The target is a thioredoxin family protein from Bacillaceae. Its binding site consists mostly of loops, with a short stretch of helix, and the binder designed against it was a nanobody (VHH).

Target sequence: MMEWKLEQWREEVEKAESVFLYLYTPLCGTCMVASKMLTIITAMKPELKFGKMDMNYAKDLARQYQIESVPCLLVINNKEVKEKVYRFESVPHLLTICQSHTSL

Starting nanobody: QVQLQESGGGLVQPGGSLRLSCAASGFTVDDYSMSWVRQAPGEGREWVSSILPESDITFYAKSVKGRFTIARDNVKNTLYLLMDSLKSDDTAVYYCAKADREGGEPYYSWGQGTQVTVSS

All structures and effects on binding described here were predicted by computation, and none was measured. Residues are numbered sequentially along each chain, not by an antibody scheme.

In the starting model, the nanobody's framework covered target L27, C28 and V70, while CDR1 and CDR3 met the target loop around N56 and Y57. CDR2 lay along the target's helical K59, A62 and R63 and reached its M55 and I67–S69 loop. Each round was built on and compared with the best design so far, called the parent.

## Round 1: S33→Y/E102→Y

Binder S33, in CDR1, sat against target N56 and hydrogen-bonded to it, while E102, in CDR3, rested on target Y57. With tyrosine at both positions, the design scored far below the parent and was dropped. It could not be placed reliably on the target. Crowding at position 33 was a plausible cause, although this round did not separate the replacements.

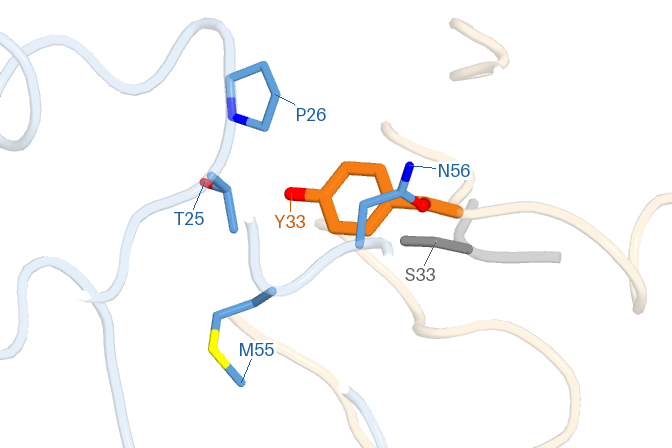
S33→Y near target T25, P26, M55 and N56, with the old side chain in gray, the new one in orange and target residues in blue. Throughout, dashed lines are the polar contacts of just the one model drawn; the text counts only contacts that most of the models share.

## Round 2: S33→W

The serine bonded to target N56 was changed alone, to tryptophan. This was predicted to be severely damaging, and the parent stayed. No dependable binding geometry emerged, possibly because the large indole could neither fit the serine's space nor reproduce its hydrogen bond.

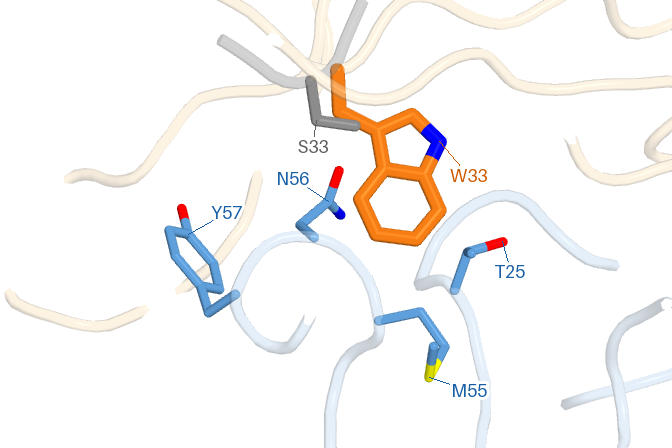
S33→W beside target T25, M55, N56 and Y57.

## Round 3: F59→H

Histidine replaced CDR2 residue F59, whose ring lay against target M55, I67, E68 and S69. The calculation strongly disfavored it, so phenylalanine remained. The modelled complex was too uncertain to yield contacts, but a polar imidazole was probably a poor partner for the target's methionine and isoleucine.

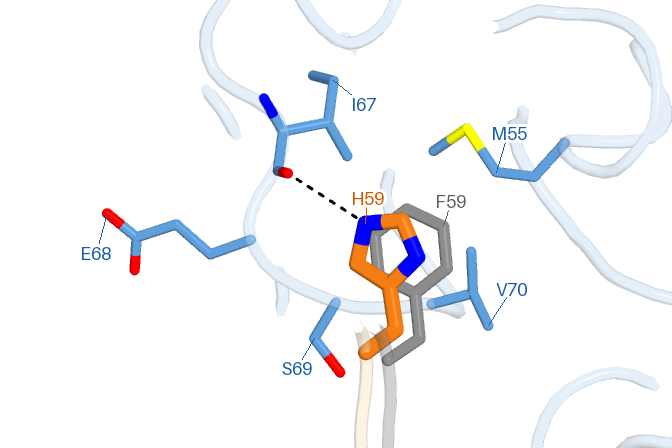
F59→H with target M55 and I67–V70.

## Round 4: S50→W/D100→G/R101→M

S50, in CDR2, had no consistent contact with the target. In CDR3, D100 hydrogen-bonded through its backbone to target Y57, which R101 only grazed. The triple replacement was expected to hurt badly and was discarded.

W50 reached target T25 and V70, and G100 kept the backbone bond. Binder M101, A99 and P106 gathered against target Y57, and binder Y108 gained a hydrogen bond to target D54. These added contacts did not explain the result.

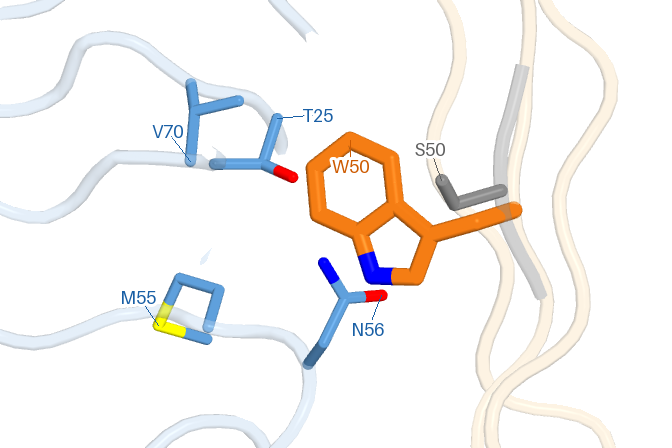
S50→W among target T25, M55, N56 and V70.

## Round 5: E54→F

E54, in CDR2, formed a salt bridge with target K59. Phenylalanine there scored below the parent and was not kept. The ring still leaned on the lysine but could not pair with its charge, the likely reason for the decline. Framework V37 also lost contact with target L27.

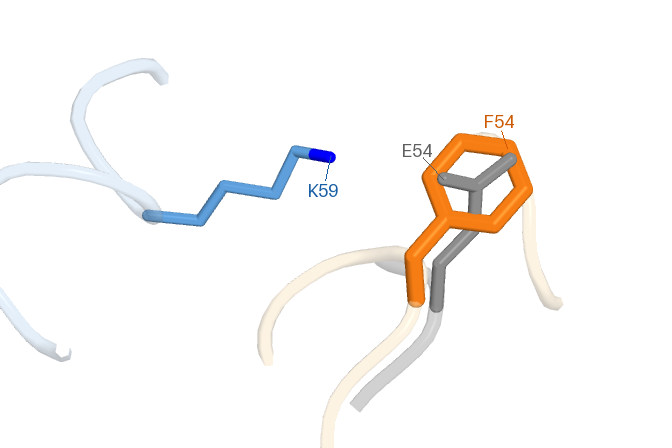
E54→F next to target K59.

## Round 6: S33→H

Histidine took the place of S33, the CDR1 partner of target N56. The variant scored far below the parent, which was retained, and its position on the target was unresolved. Every aromatic residue tried here had given this result, suggesting that the space beside target N56 suited a small side chain.

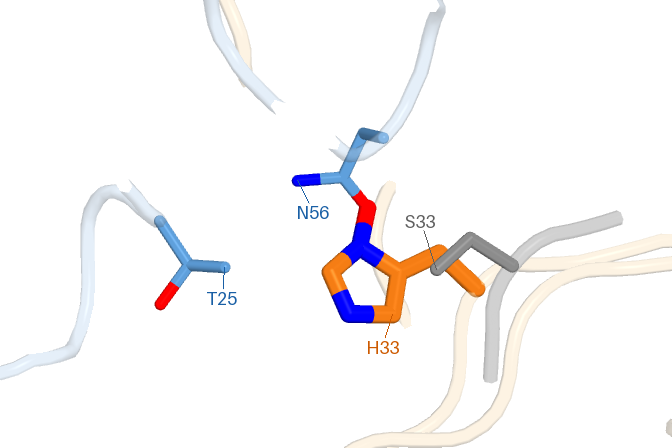
S33→H near target T25 and N56.

## Round 7: F59→L/D100→A

Binder F59 touched target M55 and I67–S69, and the backbone of binder D100 bonded to target Y57. Replacing them with leucine and alanine was predicted to be advantageous, and this design became the parent.

L59 retained contact with target M55, while A100 only brushed target Y57, so the contacts alone did not account for the gain. Leucine may have preserved the nonpolar character that histidine lacked, and alanine may have removed an unpaired charge near the interface. Neither was tested alone.

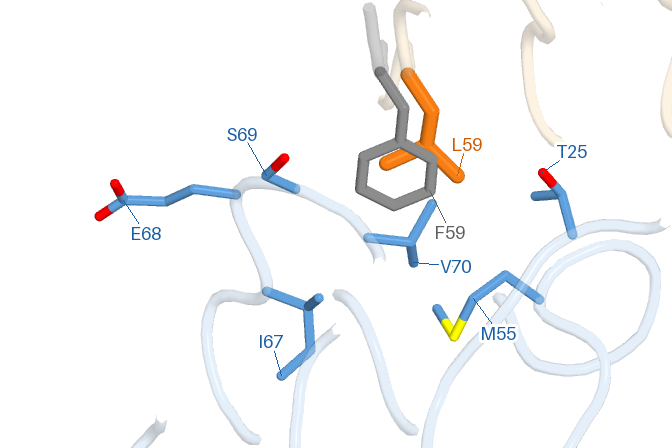
F59→L with target T25, M55 and I67–V70.

## Round 8: P53→L

Leucine replaced P53, a CDR2 residue in marginal contact with target N56 and K59. The calculation favored the change, and it was carried forward.

L53 was just as peripheral, but contacts shifted elsewhere. Binder S33 now bonded to the backbone of target N56, framework E46 bonded to the backbone of target G29, and binder E102 settled against target Y57. Removing proline's constraint may have let the nanobody seat itself differently.

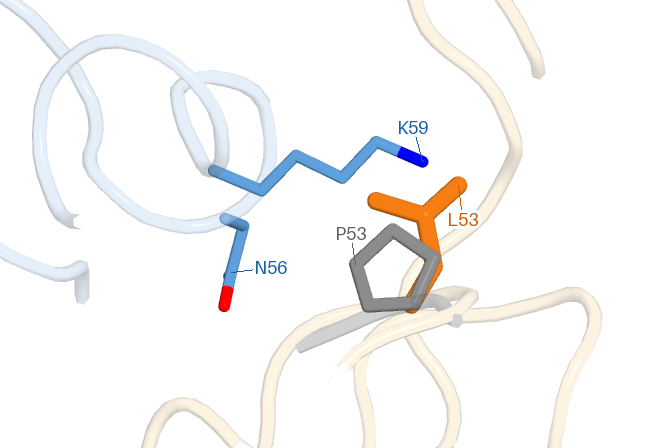
P53→L beside target N56 and K59.

## Round 9: E102→W

In this parent, CDR3 residue E102 lay against target K5 and Y57. Tryptophan was predicted to be tolerated, with no clear gain, so glutamate stayed. The indole touched the same residues, and its broader surface perhaps made up for losing a negative charge near the lysine.

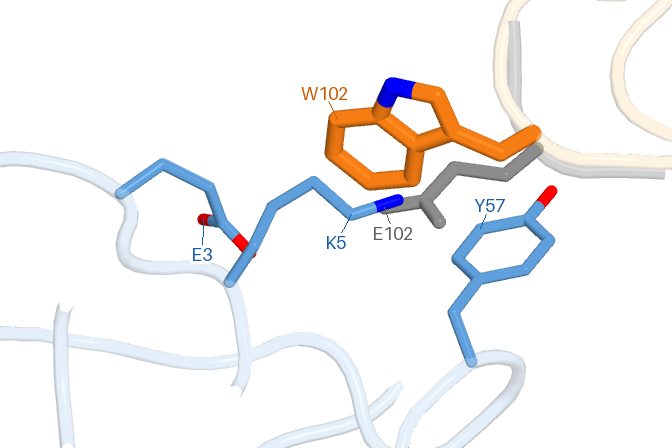
E102→W with target E3, K5 and Y57.

## Round 10: I57→P

I57, in CDR2, spanned K59, A62 and R63 on the target helix. Proline in its place was expected to hurt greatly and was not adopted.

P57 reached only target A62. Binder L59 lost target I67, binder Y107 lost target P26, and the framework bond to target G29 disappeared. New contacts from binder V37, L52 and L53 did not compensate. Proline probably covered too little of the helix and may also have distorted the CDR2 backbone.

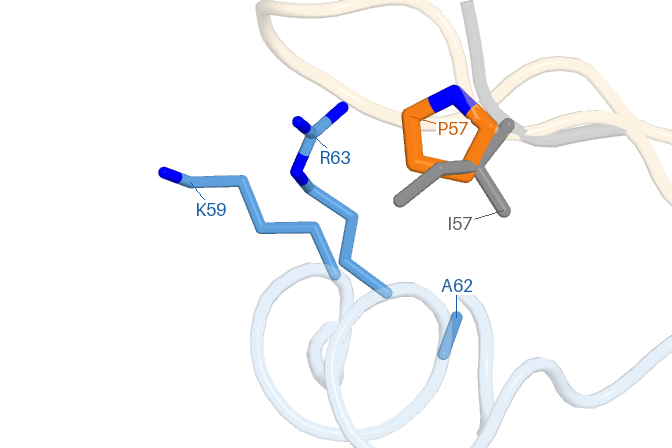
I57→P facing target K59, A62 and R63.

## Round 11: L53→P/A100→N/E102→T

Binder L53 skimmed target N56 and K59. In CDR3, A100 had a backbone hydrogen bond to target Y57 in this parent, and E102 contacted target K5 and Y57. The combination scored below the parent and was set aside.

The restored proline made a backbone hydrogen bond to target K59, but N100 and T102 scarcely reached target Y57, and binder Y107 lost its bond to target D54. The hydrogen-bond changes of round 8 were reversed, consistent with a contribution from proline, although the CDR3 replacements may also have mattered.

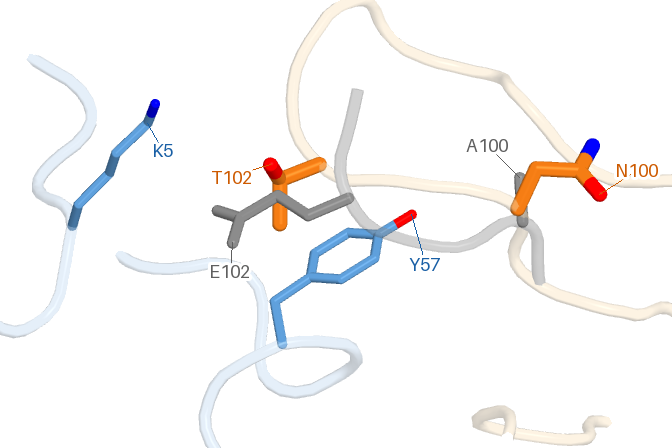
E102→T/A100→N near target K5 and Y57.

## Round 12: L59→K

Binder L59, by now touching target M55, I67 and E68, was changed to lysine. The replacement was predicted to be highly damaging, and leucine was kept. No trustworthy placement was found. Although target E68 offered a possible charge partner, burying an amine beside target M55 and I67 probably cost more, echoing the histidine result.

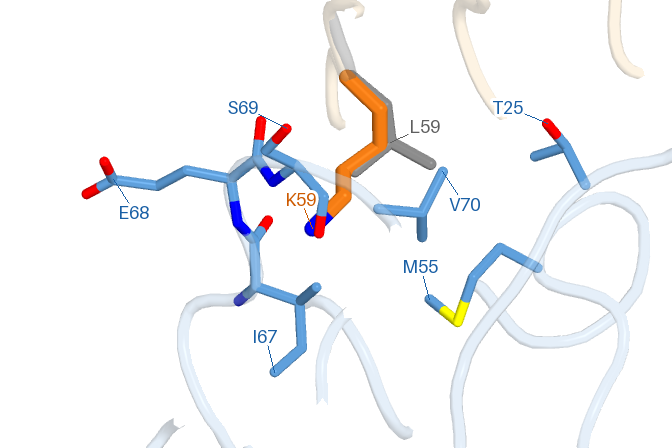
L59→K overlaid on the parent's pose, with target T25, M55 and I67–V70.

## Round 13: L52→Q/S55→Q/L59→K

Within CDR2, L52 rested on target K59, S55 lightly touched target K59 and R63, and L59 met target M55, I67 and E68. The calculation heavily disfavored this set, leaving the parent unchanged. The binding geometry was again uncertain. Because L59→K alone had been enough for such a drop, little could be inferred about either glutamine.

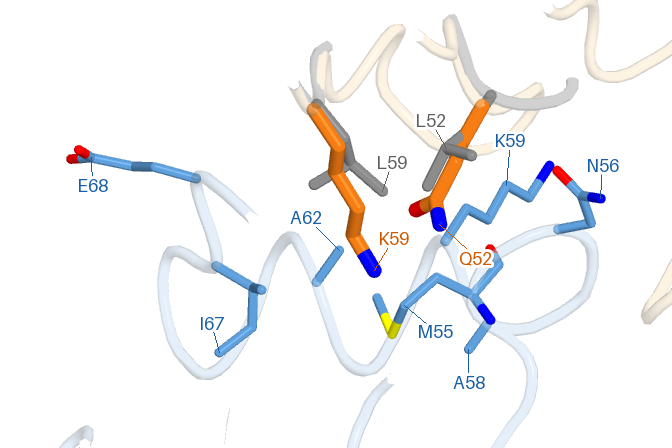
L59→K/L52→Q superimposed on the parent's pose, with target residues including M55, N56, K59, I67 and E68.

## Round 14: L53→D/Y107→R/Y108→F

Binder L53 had only glancing contact with target N56 and K59. In CDR3, Y107 touched target P26 and Y57 and hydrogen-bonded to target D54 and N56, while Y108 touched target L27 and bonded to target N56. Together the replacements were expected to help, and the variant became the parent.

D53 formed a salt bridge and a backbone hydrogen bond with target K59. F108 covered target P26 and L27, whereas R107 merely grazed target Y57. Binder V37, L52 and L59 gained contacts with target L27, M55 and S69, respectively, while framework E46 and W47 lost their bonds to the target backbone. The new charge pair and nonpolar packing plausibly outweighed the lost hydrogen bonds, but no single replacement could be credited.

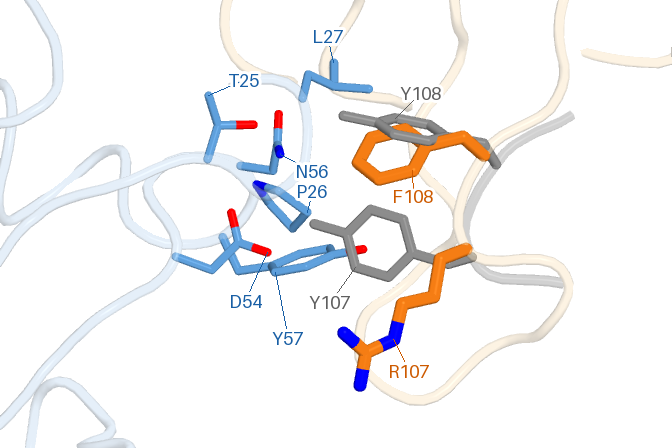
Y107→R/Y108→F with target T25–L27, D54, N56 and Y57.

## Round 15: I57→E/F108→V

Binder I57 lay across target K59, A62 and R63, and binder F108 covered target P26 and L27. The double replacement scored far below the parent and was dropped.

E57 gained a salt bridge to target R63 and still touched A62, but no longer reached target K59. V108 kept only target L27. Binder D53 lost its backbone bond and E102 left target Y57, although binder S55 and R101 gained contacts. Reduced nonpolar coverage at either replaced position may have outweighed the new salt bridge.

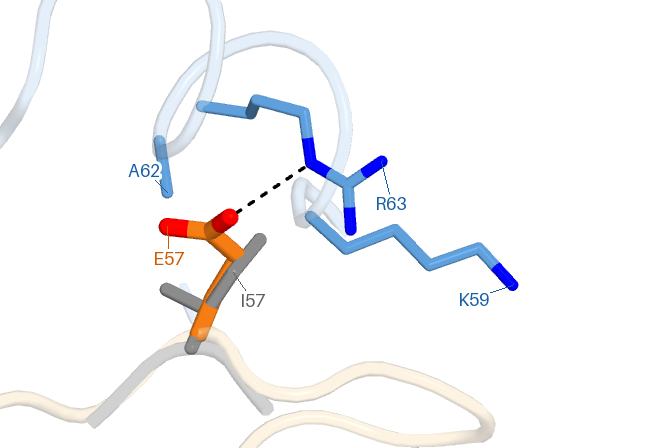
I57→E against target K59, A62 and R63.

## Round 16: L59→K/F108→E

Charged residues replaced binder L59, which contacted target M55 and I67–S69, and binder F108, which lay on target P26 and L27. The pair was predicted to be very damaging, so the parent stood. The complex could not be modelled with confidence. Lysine at binder position 59 was again a likely cause, which left the effect of glutamate beside the nonpolar target loop unresolved.

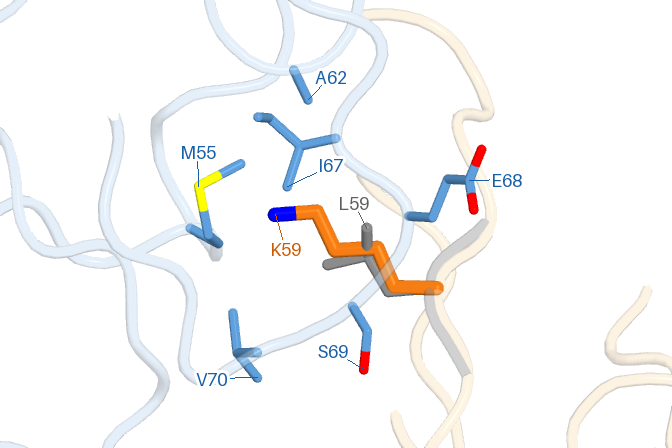
L59→K laid over the parent's pose, with target M55, A62 and I67–V70.

## The resulting design

The best design came from round 14 and carried P53→D/F59→L/D100→A/Y107→R/Y108→F. It scored far above the starting nanobody, and its interface was predicted with confidence.

Final sequence: QVQLQESGGGLVQPGGSLRLSCAASGFTVDDYSMSWVRQAPGEGREWVSSILDESDITLYAKSVKGRFTIARDNVKNTLYLLMDSLKSDDTAVYYCAKAAREGGEPRFSWGQGTQVTVSS

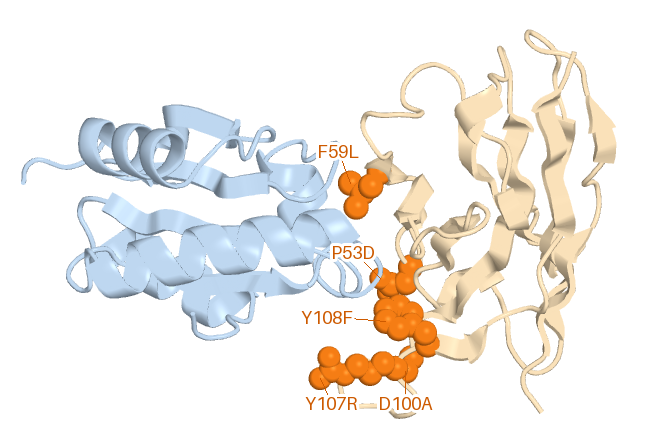
The whole final complex, with the target in pale blue, the binder in pale orange and side chains that differ from the start as orange spheres.

## What the predictions favored

The predictions favored nonpolar side chains over the target's nonpolar patches. Binder L52 and L59 met target M55, with L59 extending to the target's I67–S69 loop, and binder I57 lay along the helix. Binder V37, W47, F108 and W110 surrounded target L27, although the framework positions were never varied.

Around these patches, the favored design placed acidic D53 and E54 against target K59 and kept the small S33 bonded to target N56. Framework Y60 and K65, also unvaried, made polar contacts with target E68. Near target Y57, binder A100 bonded through its backbone, and position 102 accepted glutamate or tryptophan.

The changes to avoid, by these predictions, were aromatic rings at binder position 33, histidine or lysine at 59, proline at 57 and phenylalanine in place of the acid at 54. Tryptophan at 50, glutamate at 57 and valine or glutamate at 108 were disfavored only in combinations, so the case against each was weaker. Extra contacts alone did not ensure better predicted binding, and matching each side chain's size and polarity to its patch of the target appeared to matter more.